Mutating a minibinder against a TonB C-terminal domain-containing protein

The target, a TonB C-terminal domain-containing protein from Sphingomonas kyeonggiensis: MRWLLPIALLAAPAASVAAVPHRYAVILAVTVDAEGRLVEVKLSKVIDAESGSTDAVDVPVPPQWMDAARAWLAKRDQPHEAKTYFTYAFYDPARPSEVLTGKQ

The starting minibinder, 65 residues long: MDIEDAIKDFKEQLEYIPDLSNPKALKAIIDEMVDELKKKLGLSKKEAEKLKNIFYEILIKYLNS

This is the structural model for those sequences.
Amino acid sequence: MRWLLPIALLAAPAASVAAVPHRYAVILAVTVDAEGRLVEVKLSKVIDAESGSTDAVDVPVPPQWMDAARAWLAKRDQPHEAKTYFTYAFYDPARPSEVLTGKQ
Amino acid sequence: MDIEDAIKDFKEQLEYIPDLSNPKALKAIIDEMVDELKKKLGLSKKEAEKLKNIFYEILIKYLNS
């Protein structure tokens, strides 16, 4: 009977959790109504902002980041037309509650 | 909507992208937009690729303006 799951995940962290911060670009699909109110913000795709590829990466985006993204978008001017549009913001796993914008 | 409306909407959408300095993220946005338009408009692979190239050209003109 095999109960043991190797917990080597935590016991063998070759890379420290305090290692180099890494930025991902989170592509967001934003749906607004005719008055410019946010109806929905969906994660469309995550890419590695520091690689040479636009292929999606399988990096989980925590709910607190999505909450921050919705709050950030709620403060911005929106189109006054019922539609879905795409935008992005940066996600850094070292700062998972911060929506990062700008080139750095 | 038709292709001309999609092109107009893309041009307008550029005003709502807060950071235009990351070409990789902008390319990814175009890829996602065209993927959705392919589904909505029933575009072939070839038609979707042409639309993607049109959006790239519009983006380049916008960044150089």

The site centred on target strands bearing I27, I47, Y85, F86 and Y88, bordered by loops and the helical residue W72. The binder laid its first helix near target Y85, the following loop around target Y88, and its second helix across target I27 and F86. All structures and binding outcomes were computed, and none was measured. Each mutant was built on the best design so far, called the template, and all mutations were in the binder.

1. Q13D+Y16K altered the first helix, where Q13 hydrogen-bonded to the backbone of target F86 and Y16 lay against target D77, Q78, P79 and Y85. The complex was predicted to be about equally stable, and the template stayed. D13 formed a salt bridge with target K83, while K16 covered less surface and sat near that same positive charge. A gain and a loss may have cancelled.

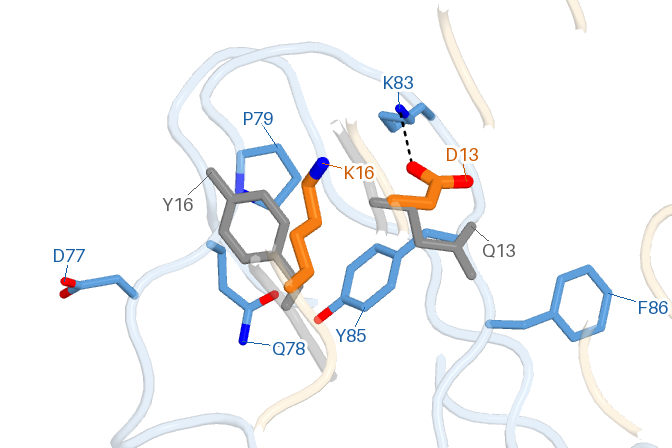
Q13D+Y16K beside target P79, K83, Y85 and F86, with old side chains gray, new ones orange and target residues blue. Only one of the repeated predictions is pictured each time, with dashes for its possible hydrogen bonds; a bond that most other predictions lack is treated as absent in the text.

2. A28W replaced a second-helix alanine that rested on target I27 and I47. It made for a far worse predicted binder. The tryptophan met target I27 and K45, and neighbouring binder I29 lost target I27 and Y88, suggesting that the large ring propped the helix away from the strands.

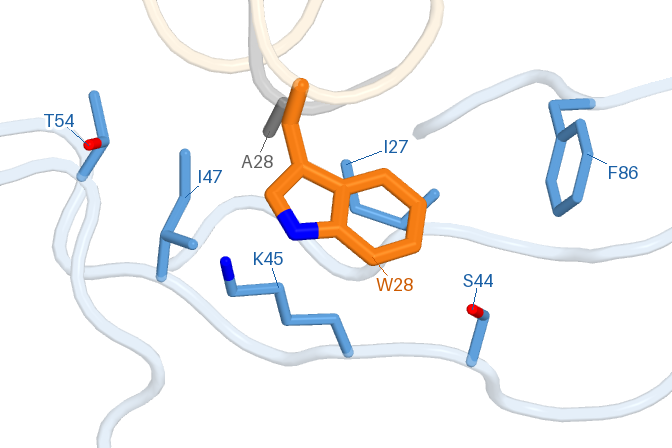
A28W with target I27, K45 and I47.

3. D19V changed a loop aspartate that hydrogen-bonded to target Y88 through both backbone and side chain. The modelled grip loosened. Valine found no lasting contact, and binder P18 left target W72 and R76, so the aspartate had probably helped to hold the loop in place.

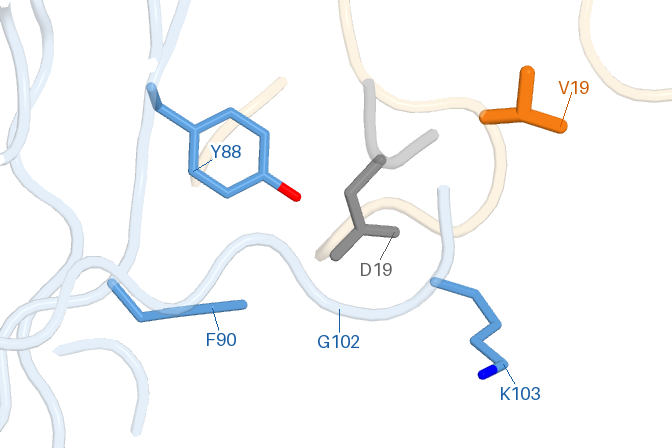
D19V with target Y88, F90 and G102.

4. L26K+A28S changed L26, which grazed target Y88, and the alanine over target I27 and I47. Contact was expected to weaken greatly. The binder could not be placed reliably, leaving no new contacts to interpret. Both mutations made nonpolar positions polar, and either could have been responsible.

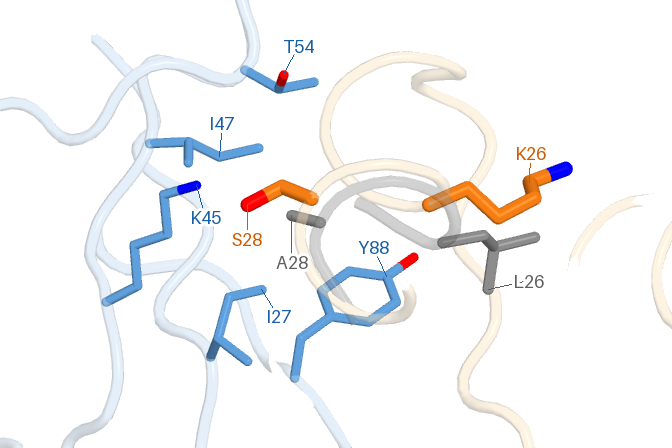
L26K+A28S laid onto the template's pose, with target I27, I47 and Y88.

5. K27S+E32Y altered the second helix, where K27 touched target T54 and E32 made a hydrogen bond to target S44 and a salt bridge to target K45. The computed complex was less stable. S27 scarcely reached the target, and Y32 kept its neighbours but neither polar bond. Losing the charge pair was a plausible cause, though the mutations were not separated.

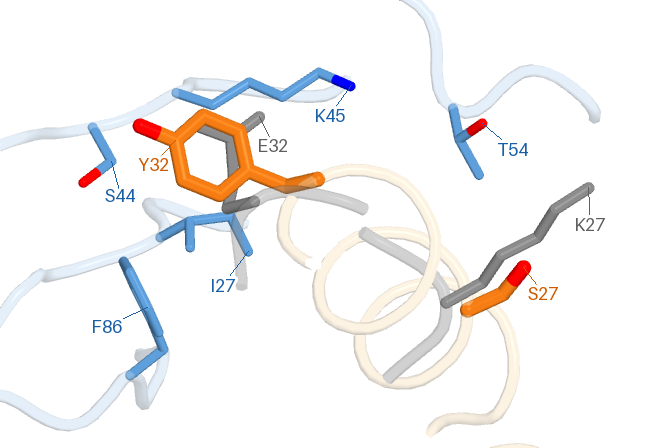
K27S+E32Y with target S44, K45, T54 and F86.

6. N22G removed a loop side chain that lay against target Y88 and F90. This made for a worse binder in the prediction. Glycine formed a backbone hydrogen bond to target Y88, but binder D19 lost its side-chain bond to that tyrosine. A more flexible loop with less packing may explain the result.

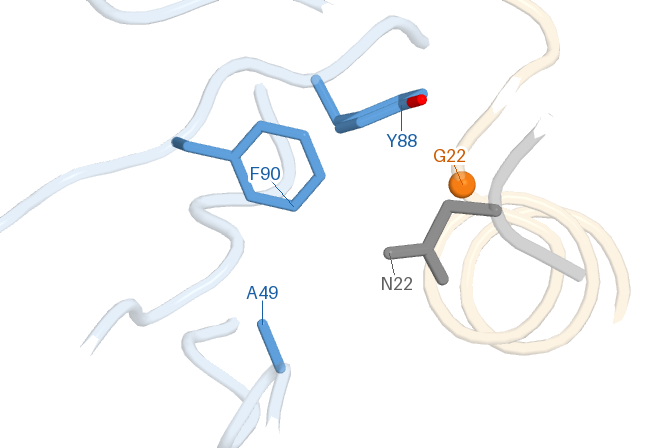
N22G with target A49, Y88 and F90.

7. Q13D+P18A changed the glutamine beside target Y85 and F86 and a loop proline resting on target W72 and R76. The predicted grip tightened greatly, and this mutant became the template. D13 paired with target K83, while A18 kept the proline's contacts and added a backbone hydrogen bond to target T87. Replacing proline frees a backbone NH and relaxes the chain, which may have let the loop settle, but neither mutation was tested alone.

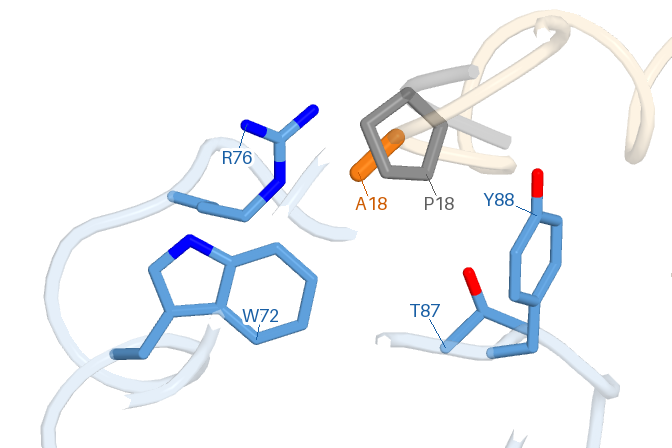
P18A with target W72, R76, T87 and Y88.

8. L20V+S21M altered two loop residues that only brushed the target near Y88. With these mutations, contact was expected to weaken sharply. No dependable binding arrangement emerged. The sparse original contacts did not explain this, although either residue might have supported the loop's shape.

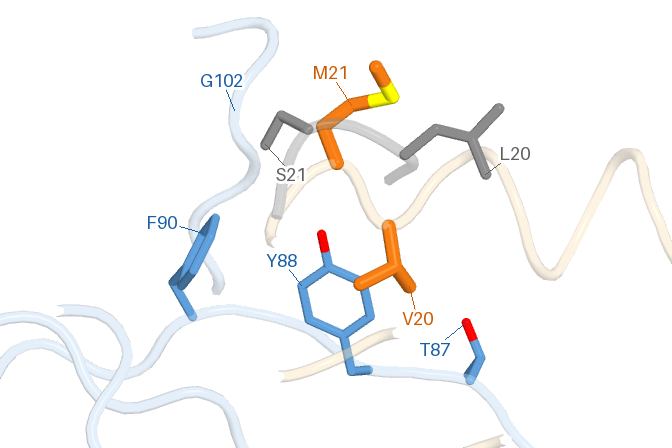
L20V+S21M laid onto the template's pose, with target Y88, F90 and G102.

9. L26F+A28L enlarged L26, now resting on target Y88, and A28, facing target I27 and I47. The complex was predicted to be far less stable, and its geometry was uncertain. Both replacements were hydrophobic, so added bulk seemed a likelier problem than polarity, as with A28W.

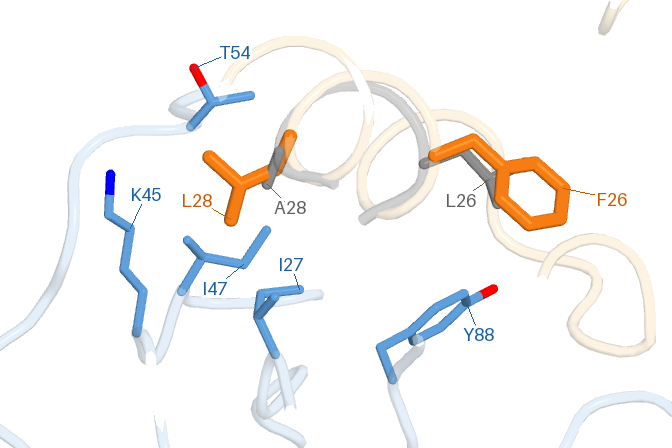
L26F+A28L with target I27, I47 and Y88.

10. Y16L+L20E replaced the tyrosine spanning target D77 to P79 and Y85, and the leucine that skimmed target Y88. The pair made for a much worse predicted binder. L16 retained only target P79 and Y85. E20 hydrogen-bonded to target Y88 and G102, but binder A18 lost target W72, R76 and T87. The new bonds apparently came at the cost of the loop's seating.

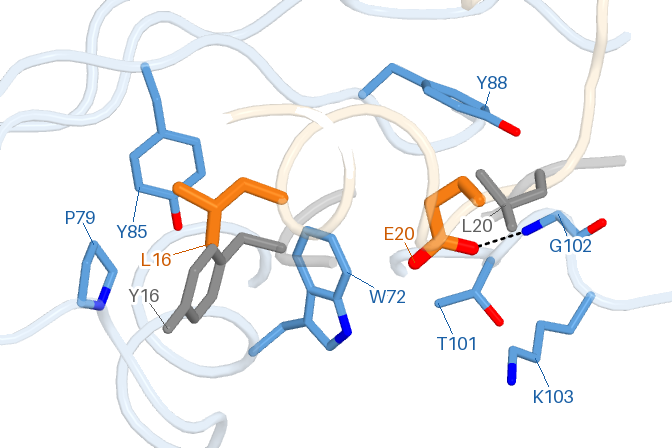
Y16L+L20E with target P79, Y85, Y88 and G102.

11. L20Q+M33F changed the same loop leucine near target Y88, together with a second-helix methionine lying on target F86. The modelled grip loosened severely, and no trustworthy placement was found. Every mutant lacking L20 had fared badly, hinting at a structural role, although each carried a second mutation.

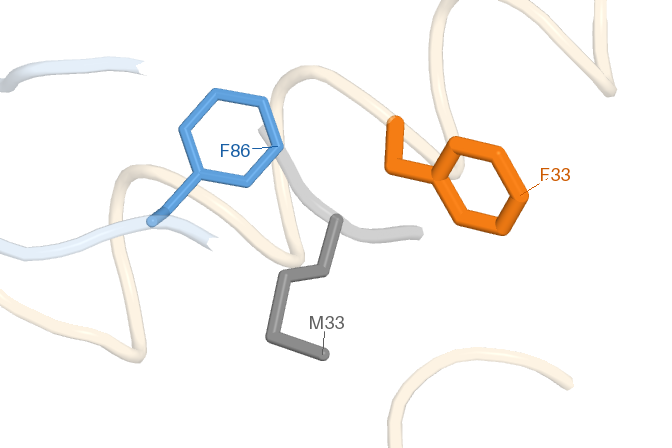
M33F laid onto the template's pose, with target F86.

12. K24R+A28R replaced K24, which hydrogen-bonded to the backbone of target S51, and the alanine against target I27 and I47. Contact was expected to weaken greatly. The arrangement was too uncertain to read, but a long, charged side chain at position 28 probably suited that close hydrophobic surface poorly.

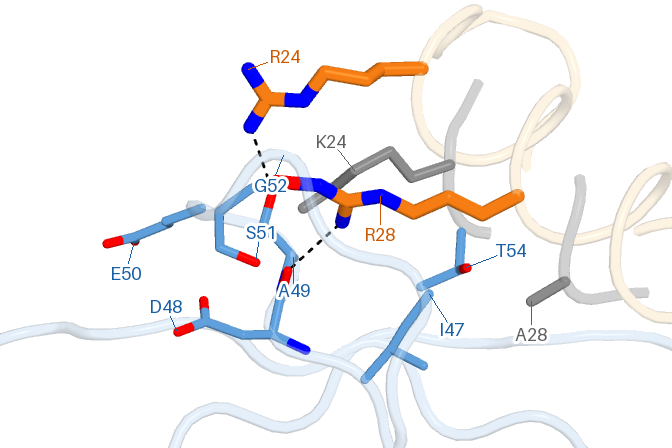
K24R+A28R with target I47, S51, G52 and T54.

13. E36H changed a second-helix glutamate that lay against target F86. The computed complex was more stable, and the mutation joined the template. Histidine kept that contact and reached target T84, while binder E32 gained target I27. A largely neutral ring probably suited the phenylalanine better than a carboxylate, even though binder A18 lost its bond to target T87 and binder L26 slipped from target Y88.

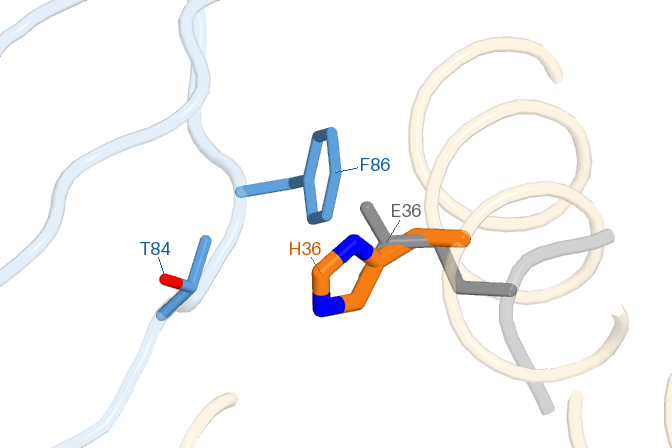
E36H with target T84 and F86.

14. I17S+S21M altered loop residues with only glancing contacts, I17 near target F86 and T87, and S21 near target Y88 and G102. The result was predicted to be a far worse binder. The new side chains also stayed peripheral, but binder D19 lost its hydrogen bonds to target Y88. The damage was probably indirect, transmitted through the loop's shape.

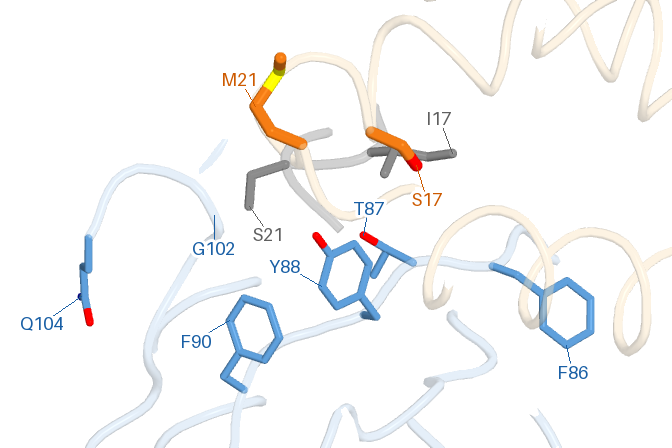
I17S+S21M with target F86, T87, Y88 and G102.

15. Y16F+D19V removed the hydroxyl from the tyrosine beside target P79 and Y85 and replaced the aspartate bonded to target Y88 and G102. The predicted grip loosened. F16 preserved the ring's packing, whereas V19 shifted to target W72 and R76. Mutant 3 made the loss of aspartate the likelier cause.

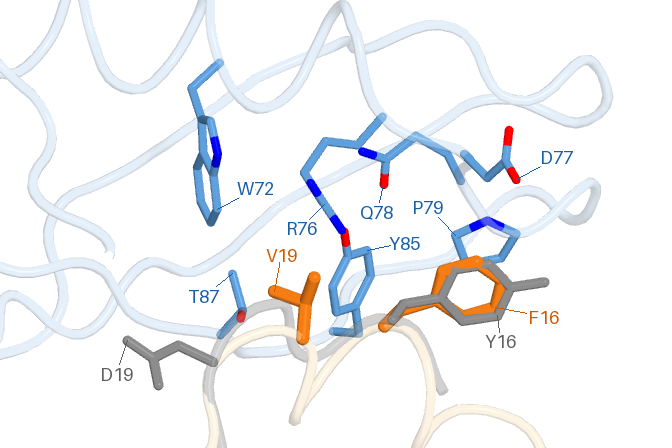
Y16F+D19V with target W72, R76, P79 and Y85.

16. D9E+I29V lengthened a first-helix acid near target E81 and shortened a second-helix residue seated on target I27, F86, T87 and Y88. Contact was expected to strengthen, and both mutations entered the template. E9 remained near the like charge but formed a salt bridge with target K83. V29 kept the isoleucine's partners, and binder L26 regained target Y88. Longer reach, a closer fit or both may have helped.

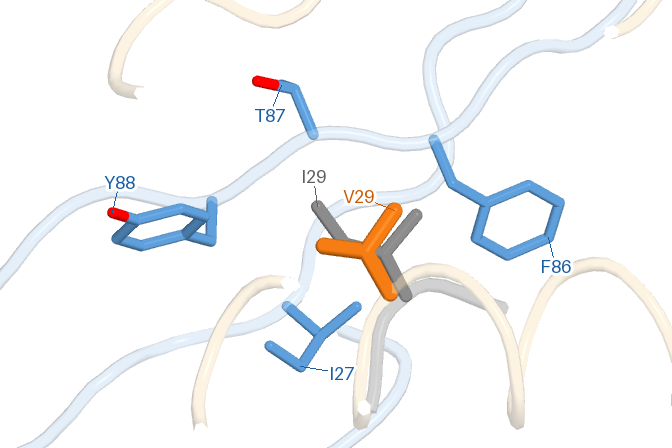
I29V with target I27, F86, T87 and Y88.

17. D19K+H36L reversed the charge of the aspartate bonded to target Y88 and G102 and replaced the histidine on target T84 and F86. The modelled complex was far less stable. L36 kept both neighbours, but K19 had no steady partner, and binder E9 lost its salt bridge. As with valine at position 19, losing the aspartate's hydrogen bonds probably displaced the loop, though H36L could have contributed.

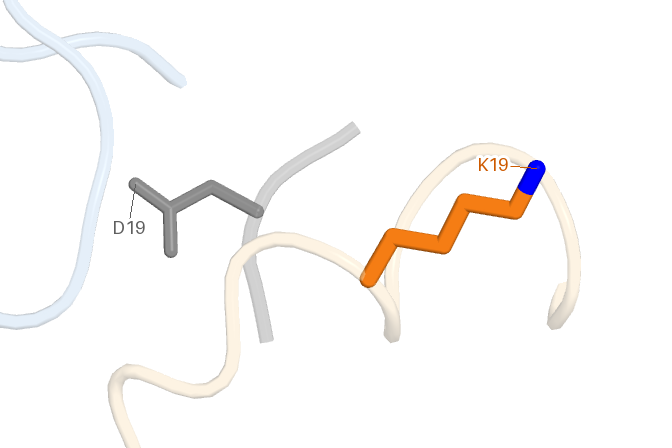
D19K with the old binder laid onto the new pose and no target residue near enough to draw.

The best design was mutant 16, carrying D9E+Q13D+P18A+I29V+E36H. It was predicted to bind far better than the starting design, with a confidently modelled interface.

Its sequence: MDIEDAIKEFKEDLEYIADLSNPKALKAVIDEMVDHLKKKLGLSKKEAEKLKNIFYEILIKYLNS

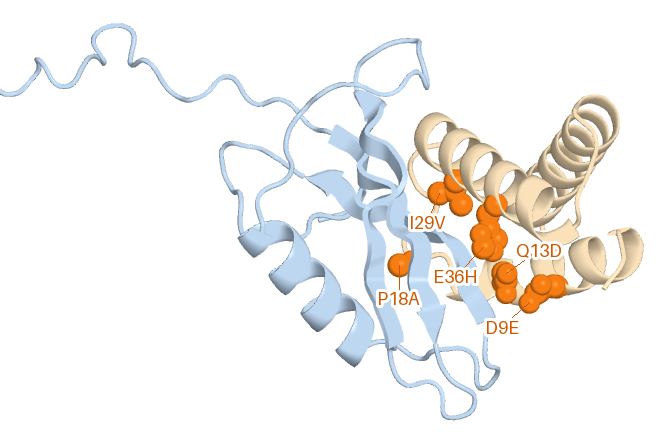
The whole final complex, with the target pale blue, the binder pale orange and the side chains that differ from the start as orange spheres.

The predictions favored a binder with three cooperating parts. On the first helix, acids at positions 9 and 13 paired with target K83, and an aromatic ring at 16 covered target D77 to P79 and Y85. In the loop, alanine at 18 sat against target W72 and R76, aspartate at 19 hydrogen-bonded to target Y88, and asparagine at 22 lay on target Y88 and F90. On the second helix, alanine at 28 and valine at 29 fitted the hydrophobic strands, glutamate at 32 engaged target S44 and K45, and methionine at 33 and histidine at 36 met target F86.

The clearest changes to avoid, each tested alone, were a bulky ring at binder position 28, loss of the aspartate at 19 and glycine at 22. Paired mutations also argued, less directly, against other replacements of binder A28, against removing the acid at 32, and against disturbing binder I17, L20, S21 or L26. Light contact with this target did not mean that a position was free to change.